# Side-chain changes in a minibinder against a lupeol synthase-like protein

The surface this binder covers is mostly helical, a stretch of aliphatic and aromatic side chains with polar and charged residues alongside. It belongs to a lupeol synthase-like protein from Pentapetalae, and the sequence shown may be a single domain.

Target sequence: MSSKNMTLVLFQKLYPEHKKRKIENFISKAAQFLEEIQHPEGSWYGNWGICFIYGTWFGLQGLKAAGKTYNNCLAIRKGVDFLLKTQREDGGWGESYLSCPKKVYIPMEGNQSNLVHTAMALMGLIVGDQEHLSTVGSS

The binder has 68 residues and forms two helices joined by a loop.

Starting sequence: MSEEVVDQIRRFIRRMAKHAVDEFVDYLRDEDDFSDDELADIHDRLFEELRGENYETLDEVVEILDES

This is the structural model for those sequences.
């Protein structure tokens, strides 16, 4: 799995002049790669065998780390839309274990949701949606 | 949301952060002139920051779910 954009941004805070152009280039190319591998429905396949909810949370984190926002990045908007479209009737999320082997998003049977999947989806929505709502200060 | 679910996600975040930072520090060791002491400091700082950012997002999720 590649969390390299997140790690590189944090490293730049510690060493802002260390290989600055090389790191900026890497972050930009990694963001372009994330946009290229995004599935048509807006999801990303999970690298660790954890599937589209998890993969989408990570894809959104990688794009945000590259400086992309909800307002300026179609891939972020598509990722947020994927999470919203997969929300169950009870307001939660639940992804079948079959999604990974079949390589397509499959909801859990019987309108079930799962709190771990729900938390991951909400983390993805905060990462992707919170950027266009970032004008809200602390409170 | 139950403490067991929150703890499961915290463990997942720690594993993710450790893996990402270990991989990056291995790259630095191979491609840069940082000393072992500098690499250890970089590792610790990056791990704590990456873990902390994700813990903050998780705290927001917990608040959202507890408001219902």
């Amino acid at each position: 799995m590649s969390s390299k954009n997140m790690t590189l941004v944090l490293f730049q805070k510690l060493y802002p002049e260390h290989k600055k152009r090389k790191i900026e280039n890497f972050i930009s190319k990694a963001a372009q790669f994330l946009e290229e591998i995004q599935h048509p429905e807006g999801s990303w396949y999970g690298n660790w065998g954890i599937c589209f909810i998890y993969g989408t949370w990570f894809g959104l984190q990688g794009l945000k780390a590259a400086g992309k926002t909800y307002n300026n990045c179609l891939a972020i908007r598509k990722g947020v839309d994927f999470l919203l479209k997969t929300q169950r009737e009870d307001g939660g999320w639940g992804e079948s274990y079959l999604s990974c082997p079949k390589k397509v998003y499959i909801p859990m049977e019987g309108n079930q949701s799962n709190l771990v999947h729900t938390a991951m989806a909400l983390m993805g929505l905060i990462v992707g949606d919170q950027e266009h709502l970032s004008t809200v200060g602390s409170s | 949301m139950s403490e067991e679910v929150v703890d499961q996600i915290r463990r997942f975040i720690r594993r993710m952060a450790k893996h990402a930072v270990d991989e990056f520090v291995d790259y630095l060791r191979d491609e840069d002139d940082f000393s072992d002491d500098e690499l250890a400091d970089i590792h610790d700082r990056l791990f704590e920051e990456l873990r902390g950012e994700n813990y903050e997002t998780l705290d927001e999720v917990v608040e959202i779910l507890d408001e219902s």

Every structure and outcome here is a computed prediction, and nothing has been measured. Each mutant is compared with the parent sequence, the best design so far. All changes are in the binder.

## S2T/E60I

Binder Ser2, ahead of helix 1, has no steady target contact, while Glu60 in helix 2 rests against target Ile126. Scored against the target, S2T/E60I shows a predicted gain in affinity and becomes the parent sequence.

Thr2 grazes target Leu115, Ile60 stays on target Ile126, and binder Asn54 gains a hydrogen bond to target Gln61. Isoleucine may suit its nonpolar neighbour, but neither change can be credited alone.

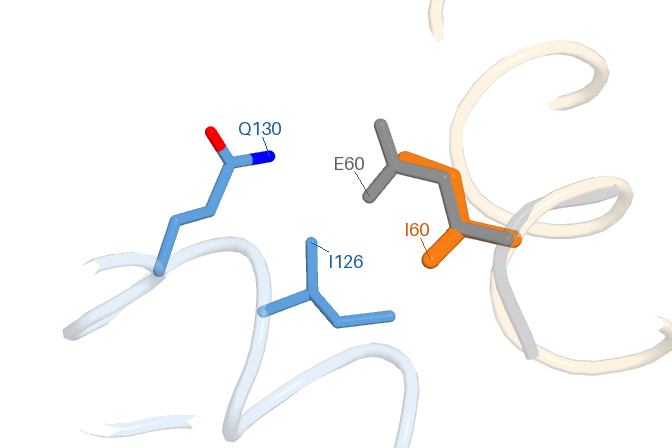
E60I, with the old side chain in gray, the new one in orange, and target Ile126 and Gln130 in blue. Throughout, dashed lines are the polar contacts of just the one model drawn; only those that persist from model to model count as bonds in the text.

## V61A/L65I

In helix 2, Val61 touches target Ala119, Leu122 and Met123, and binder Leu65 shares Leu122. Predicted target binding is enhanced in this mutant, and both changes are carried forward.

Ala61 touches only target Leu122, while Ile65 spans target Thr118, Ala119 and Leu122. Binder Ile64 gains target Leu122, and binder Met1 leaves target Ala119. A smaller residue at 61 may let the helix settle better, although the two changes are not separated here.

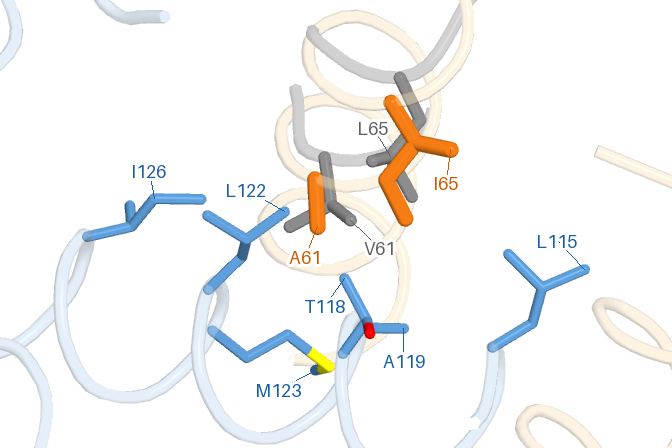
V61A/L65I beside target Thr118, Ala119, Leu122 and Met123.

## A20D

Ala20 in helix 1 only brushes target Ser3 and Thr7. The predicted affinity conferred by A20D exceeds that of the parent sequence, so the change is kept.

Asp20 lies against target Ser3 and forms a hydrogen bond with it. The likely benefit is that a carboxylate can accept a hydrogen bond, which alanine's methyl group cannot.

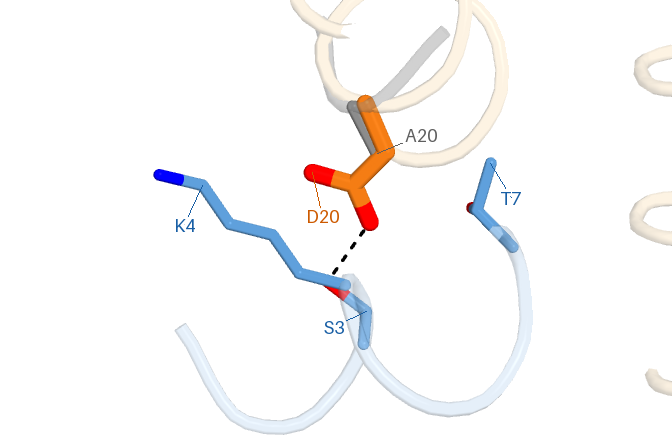
A20D beside target Ser3, Lys4 and Thr7.

## T57L

Thr57 in helix 2 meets target Met123 and Ile126. In the T57L variant, the modelled interaction is essentially preserved, and the parent sequence stays.

Leucine adds target Trp57 and Val127, while binder Val5 loses target Leu115. Gains and losses may offset each other: a side chain can touch more without improving the design.

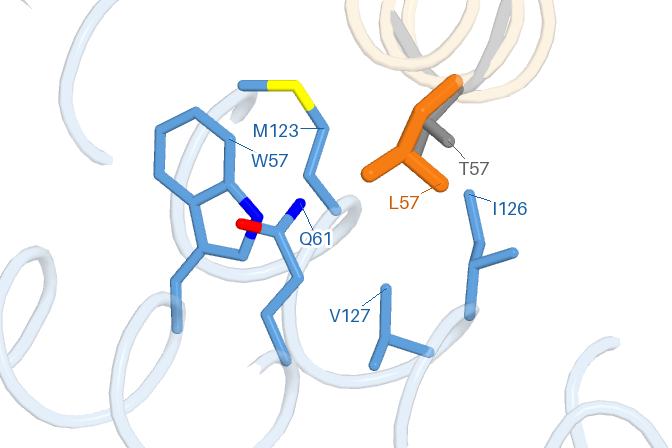
T57L among target Trp57, Met123, Ile126 and Val127.

## E53L

Glu53 in helix 2 lies against target Met6. It would seem that E53L leaves predicted affinity about where it was, and it is not adopted.

Leu53 reaches target Leu10 as well as Met6. Glutamate's methylene groups may already supply most of the useful packing.

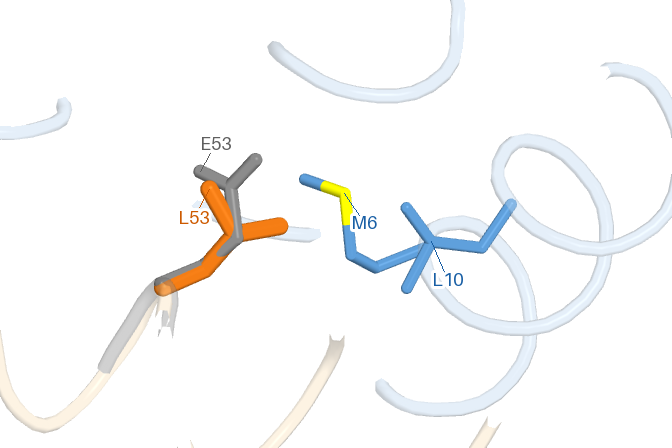
E53L beside target Met6 and Leu10.

## L46F/A61M

In helix 2, Leu46 sits against target Leu10, Phe11 and Leu14, and Ala61 against target Leu122. This variant shows a large loss in computed affinity and is dropped.

The binder shifts on the target. Phe46 keeps target Phe11 but trades both leucines for Thr7, while Met61 spreads over target Ala119, Leu122, Met123 and Ile126. Extra bulk at either position could be forcing the move.

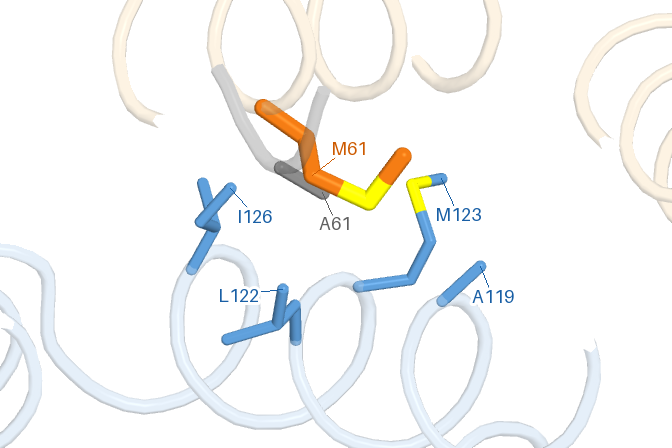
A61M beside target Ala119, Leu122, Met123 and Ile126.

## V21I/D32E

Val21 in helix 1 grazes target Thr7. Asp32, in the binder's loop, lies against target His18 and Lys19, making a hydrogen bond and a salt bridge respectively. The mutant's predicted binding is diminished, so neither change is kept.

Ile21 still only grazes, and Glu32 retains both polar bonds but stops packing against target His18. Binder Leu28, Glu31 and Phe34 lose contacts with target Phe11, Lys19 and Tyr15, respectively. The longer acid may displace the loop, though V21I could contribute.

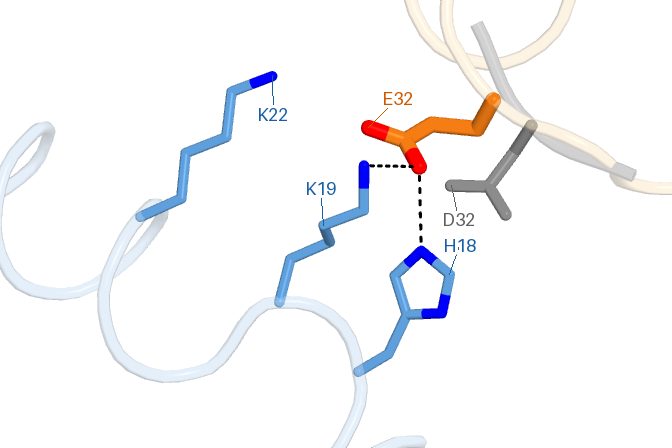
D32E beside target His18, Lys19 and Lys22.

## I42F/L46Y

Ile42 in helix 2 touches target Phe11 and Tyr15, and binder Leu46 covers target Leu10, Phe11 and Leu14. The computed affinity of I42F/L46Y trails that of the parent sequence, which is retained.

Phe42 adds target Ile23, while Tyr46 exchanges the target leucines for Thr7. The binder moves, and its Phe12 loses target Trp57. Two aromatic rings are probably more than this patch accommodates without rearrangement.

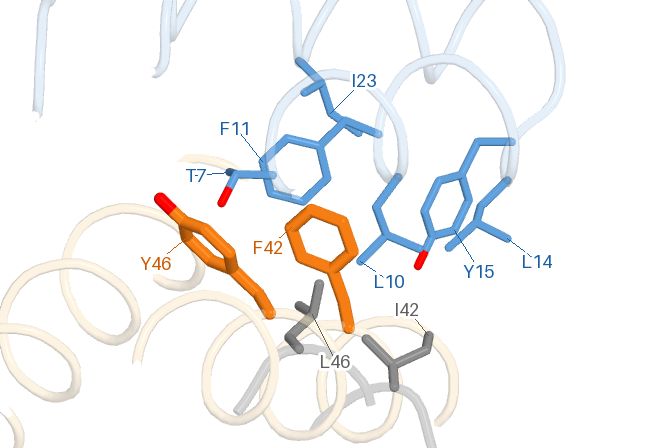
I42F/L46Y among target Thr7, Leu10, Phe11, Leu14, Tyr15 and Ile23.

## E31S

Glu31, at the end of helix 1, has a backbone hydrogen bond with target Lys19. In the E31S variant, the predicted interaction is roughly preserved, and the parent sequence stands.

Ser31 hardly reaches target Lys19, and binder Asp33 takes over from Asp32 in bonding to target His18 and Lys19. The neighbouring acid appears to compensate.

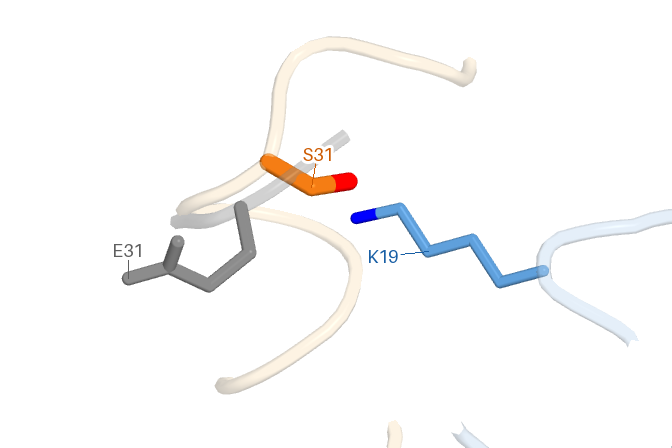
E31S beside target Lys19.

## I64V

Ile64 in helix 2 rests on target Leu122. I64V seems to leave expected affinity much as it was and is not carried forward.

Val64 keeps that contact and also meets target Leu133, suggesting that isoleucine's extra carbon is dispensable.

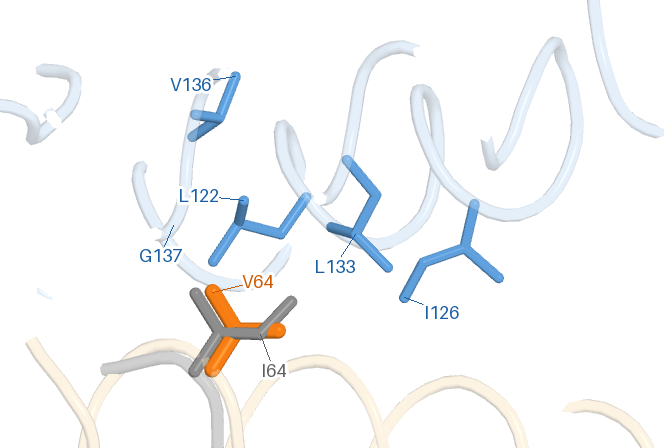
I64V near target Leu122, Ile126 and Leu133.

## E49L/I65K

In helix 2, Glu49 touches target Leu10, and Ile65 touches target Thr118, Ala119 and Leu122. Scored against the target, the variant shows no clear change in predicted affinity and is set aside.

Leu49 adds target Leu14, whereas Lys65 holds only target Thr118, and polar bonds around the binder's loop rearrange. The changes may cancel, or each may matter little.

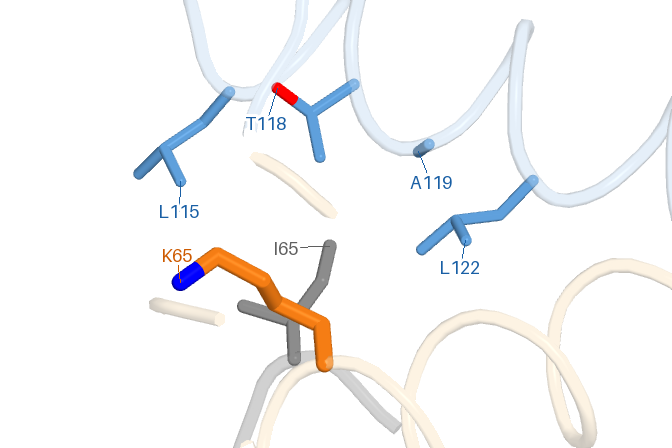
I65K beside target Leu115, Thr118, Ala119 and Leu122.

## A61L/E67D

Ala61 contacts target Leu122, while Glu67, further along helix 2, has no steady partner. Modelled binding is greatly diminished in this mutant, which is discarded.

Asp67 remains free of the target. Leu61 reaches target Ala119, Leu122, Met123 and Ile126, but binder Ile64 loses target Leu122 and binder Ile65 loses target Thr118. Leucine propping up the helix is the likelier cause, though this pair does not isolate it.

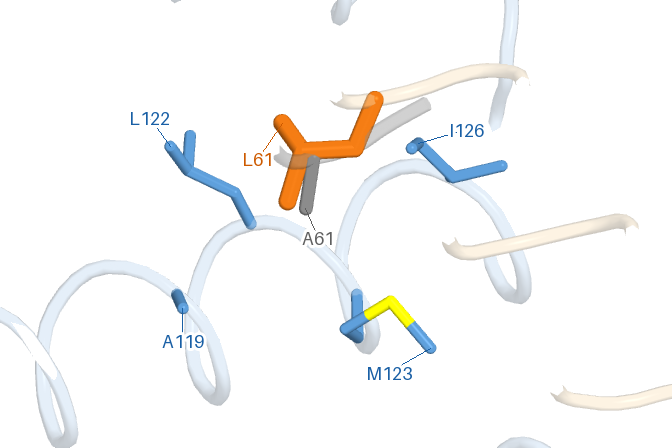
A61L beside target Ala119, Leu122, Met123 and Ile126.

## A61I

Here binder Ala61, with its contact to target Leu122, changes alone. The predicted affinity conferred by A61I falls far below that of the parent sequence, so alanine stays.

Ile61 touches the same target residues as methionine and leucine do, while binder Leu58 loses target Met123 and binder Ile64 loses target Leu122. Crowding would fit every variant at this position, including the gain when valine gives way to alanine alongside L65I.

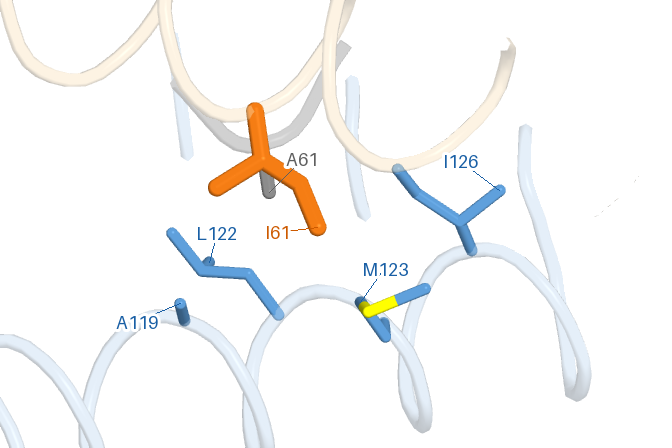
A61I beside target Ala119, Leu122, Met123 and Ile126.

## I65M

Ile65, late in helix 2, spans target Thr118, Ala119 and Leu122. In the I65M variant, the computed interaction is about as strong as before, and isoleucine is retained.

Met65 keeps those partners and adds target Leu115. This position seems to have room for side chains of different shapes.

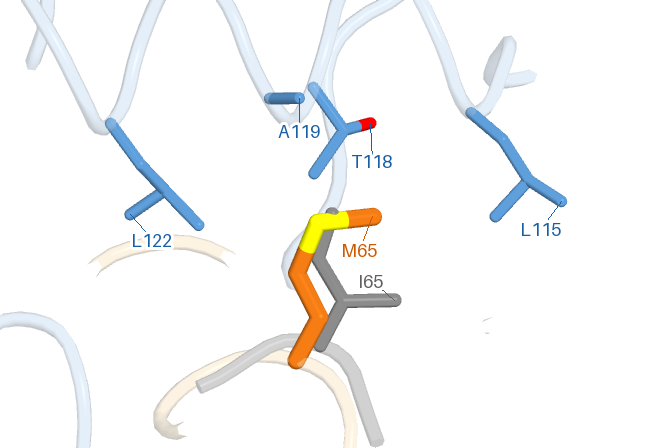
I65M beside target Leu115, Thr118, Ala119 and Leu122.

## Y27I/I60E

Tyr27 in helix 1 forms a hydrogen bond with target Lys22, and Ile60 in helix 2 lies on target Ile126. It would seem that Y27I/I60E leaves predicted affinity near where it was, so the parent sequence stays.

Ile27 has no lasting contact, and the restored Glu60 still touches target Ile126. Unless the effects cancel, neither that hydrogen bond nor a nonpolar residue at 60 matters much, which cautions against crediting E60I for the earlier gain.

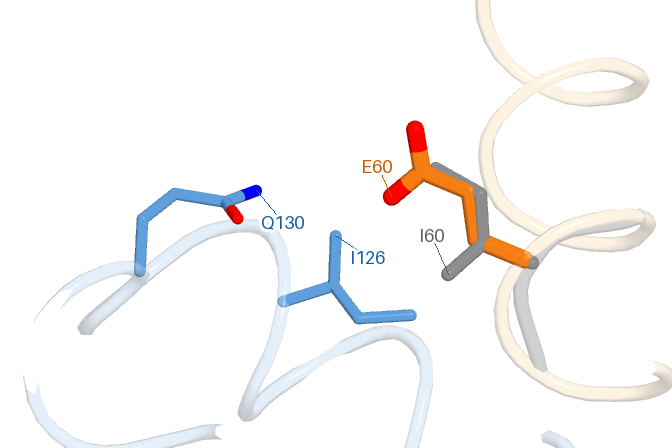
I60E beside target Ile126 and Gln130.

## E63R

Glu63 in helix 2 makes no stable contact with the target. Variant E63R shows essentially no change in computed affinity and is not kept.

Arg63 also finds no partner, which probably explains why reversing the charge is tolerated.

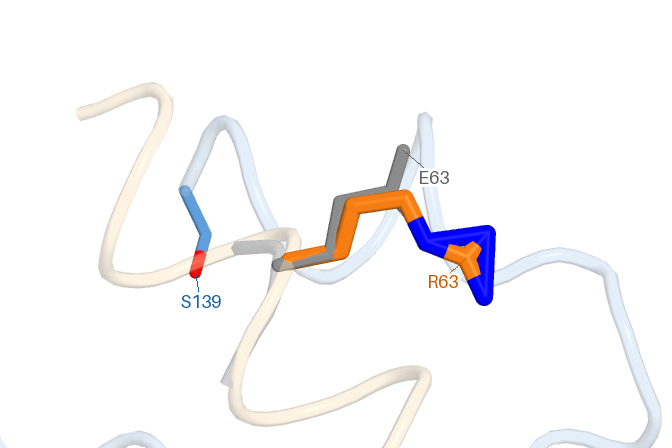
E63R with target Ser139.

## V21E/E23W

In helix 1, Val21 brushes target Thr7, and Glu23 forms a salt bridge with target Lys4. Predicted target binding is sharply diminished, and the mutant is dropped.

Glu21 has no steady contact. Trp23 lies against target Lys4, Leu8 and Phe26 but cannot form the salt bridge, and binder Tyr27 and Leu46 lose target Lys22 and Leu14, respectively. The lost charge pair, the bulky ring or the new charge at 21 could each be responsible.

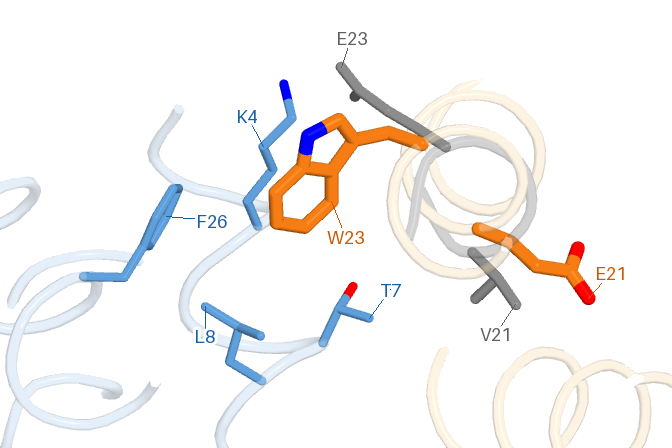
V21E/E23W near target Lys4, Thr7, Leu8 and Phe26.

## E49D/L50P

Glu49 and Leu50, within helix 2, both touch target Leu10, and Leu50 also meets target Met6. The expected affinity of E49D/L50P trails far behind that of the parent sequence, and neither change is adopted.

Both new residues still touch target Leu10, but Pro50 misses target Met6 and binder Leu46 loses target Leu14. Proline lacks the backbone amide hydrogen that a helix uses and probably distorts this one. Aspartate, a poorer helix former than glutamate, may add to the cost.

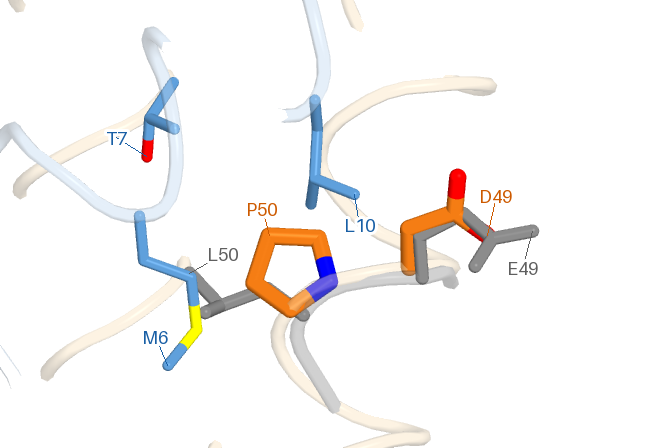
E49D/L50P beside target Met6, Thr7 and Leu10.

## S2T/A20D/E60I/V61A/L65I

The best design overall is the parent sequence established with A20D. It carries these five changes, is predicted to bind far better than the starting design, and has a confidently modelled interface.

Final sequence: MTEEVVDQIRRFIRRMAKHDVDEFVDYLRDEDDFSDDELADIHDRLFEELRGENYETLDIAVEIIDES

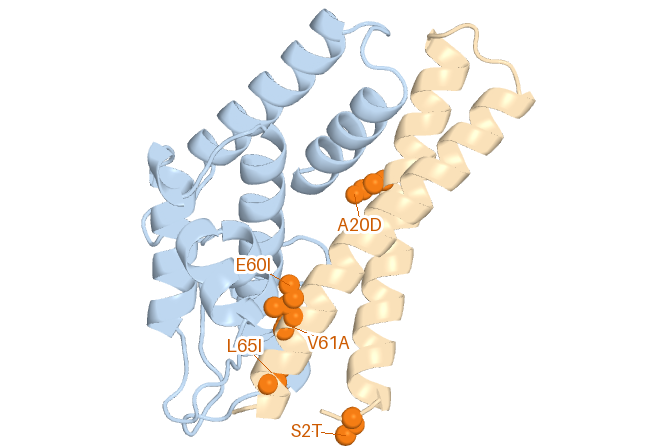
The whole final complex, with the target in pale blue, the binder in pale orange and the side chains that differ from the start as orange spheres.

## What this target wants from a binder

The predictions favor a broad nonpolar face. Binder Phe12 lies among target Ile50, Tyr54, Trp57 and Met120, while binder Phe24, Leu28, Phe34, Ile42 and Leu46 surround target Phe11. Most of these are never varied, so their importance is inferred from contacts. Along the target helix bearing Leu122, the clearest preference is for a small residue, alanine, at binder position 61, with medium-sized nonpolar side chains serving well at 64 and 65.

Among polar contacts, the models favor aspartate at binder position 20 for its hydrogen bond to target Ser3. Less directly, they support keeping binder Glu23 opposite target Lys4 and a loop aspartate near target His18 and Lys19. Binder positions 31, 53, 57 and 63 tolerate the changes tried, without predicted gain.

The predictions argue against bulk at binder position 61. On the evidence of paired changes, they also disfavor aromatic rings at 46, proline within helix 2, and the V21E/E23W and V21I/D32E combinations. Added contacts at one residue often come with losses at others, so each side chain is best judged by how the whole interface fits around it.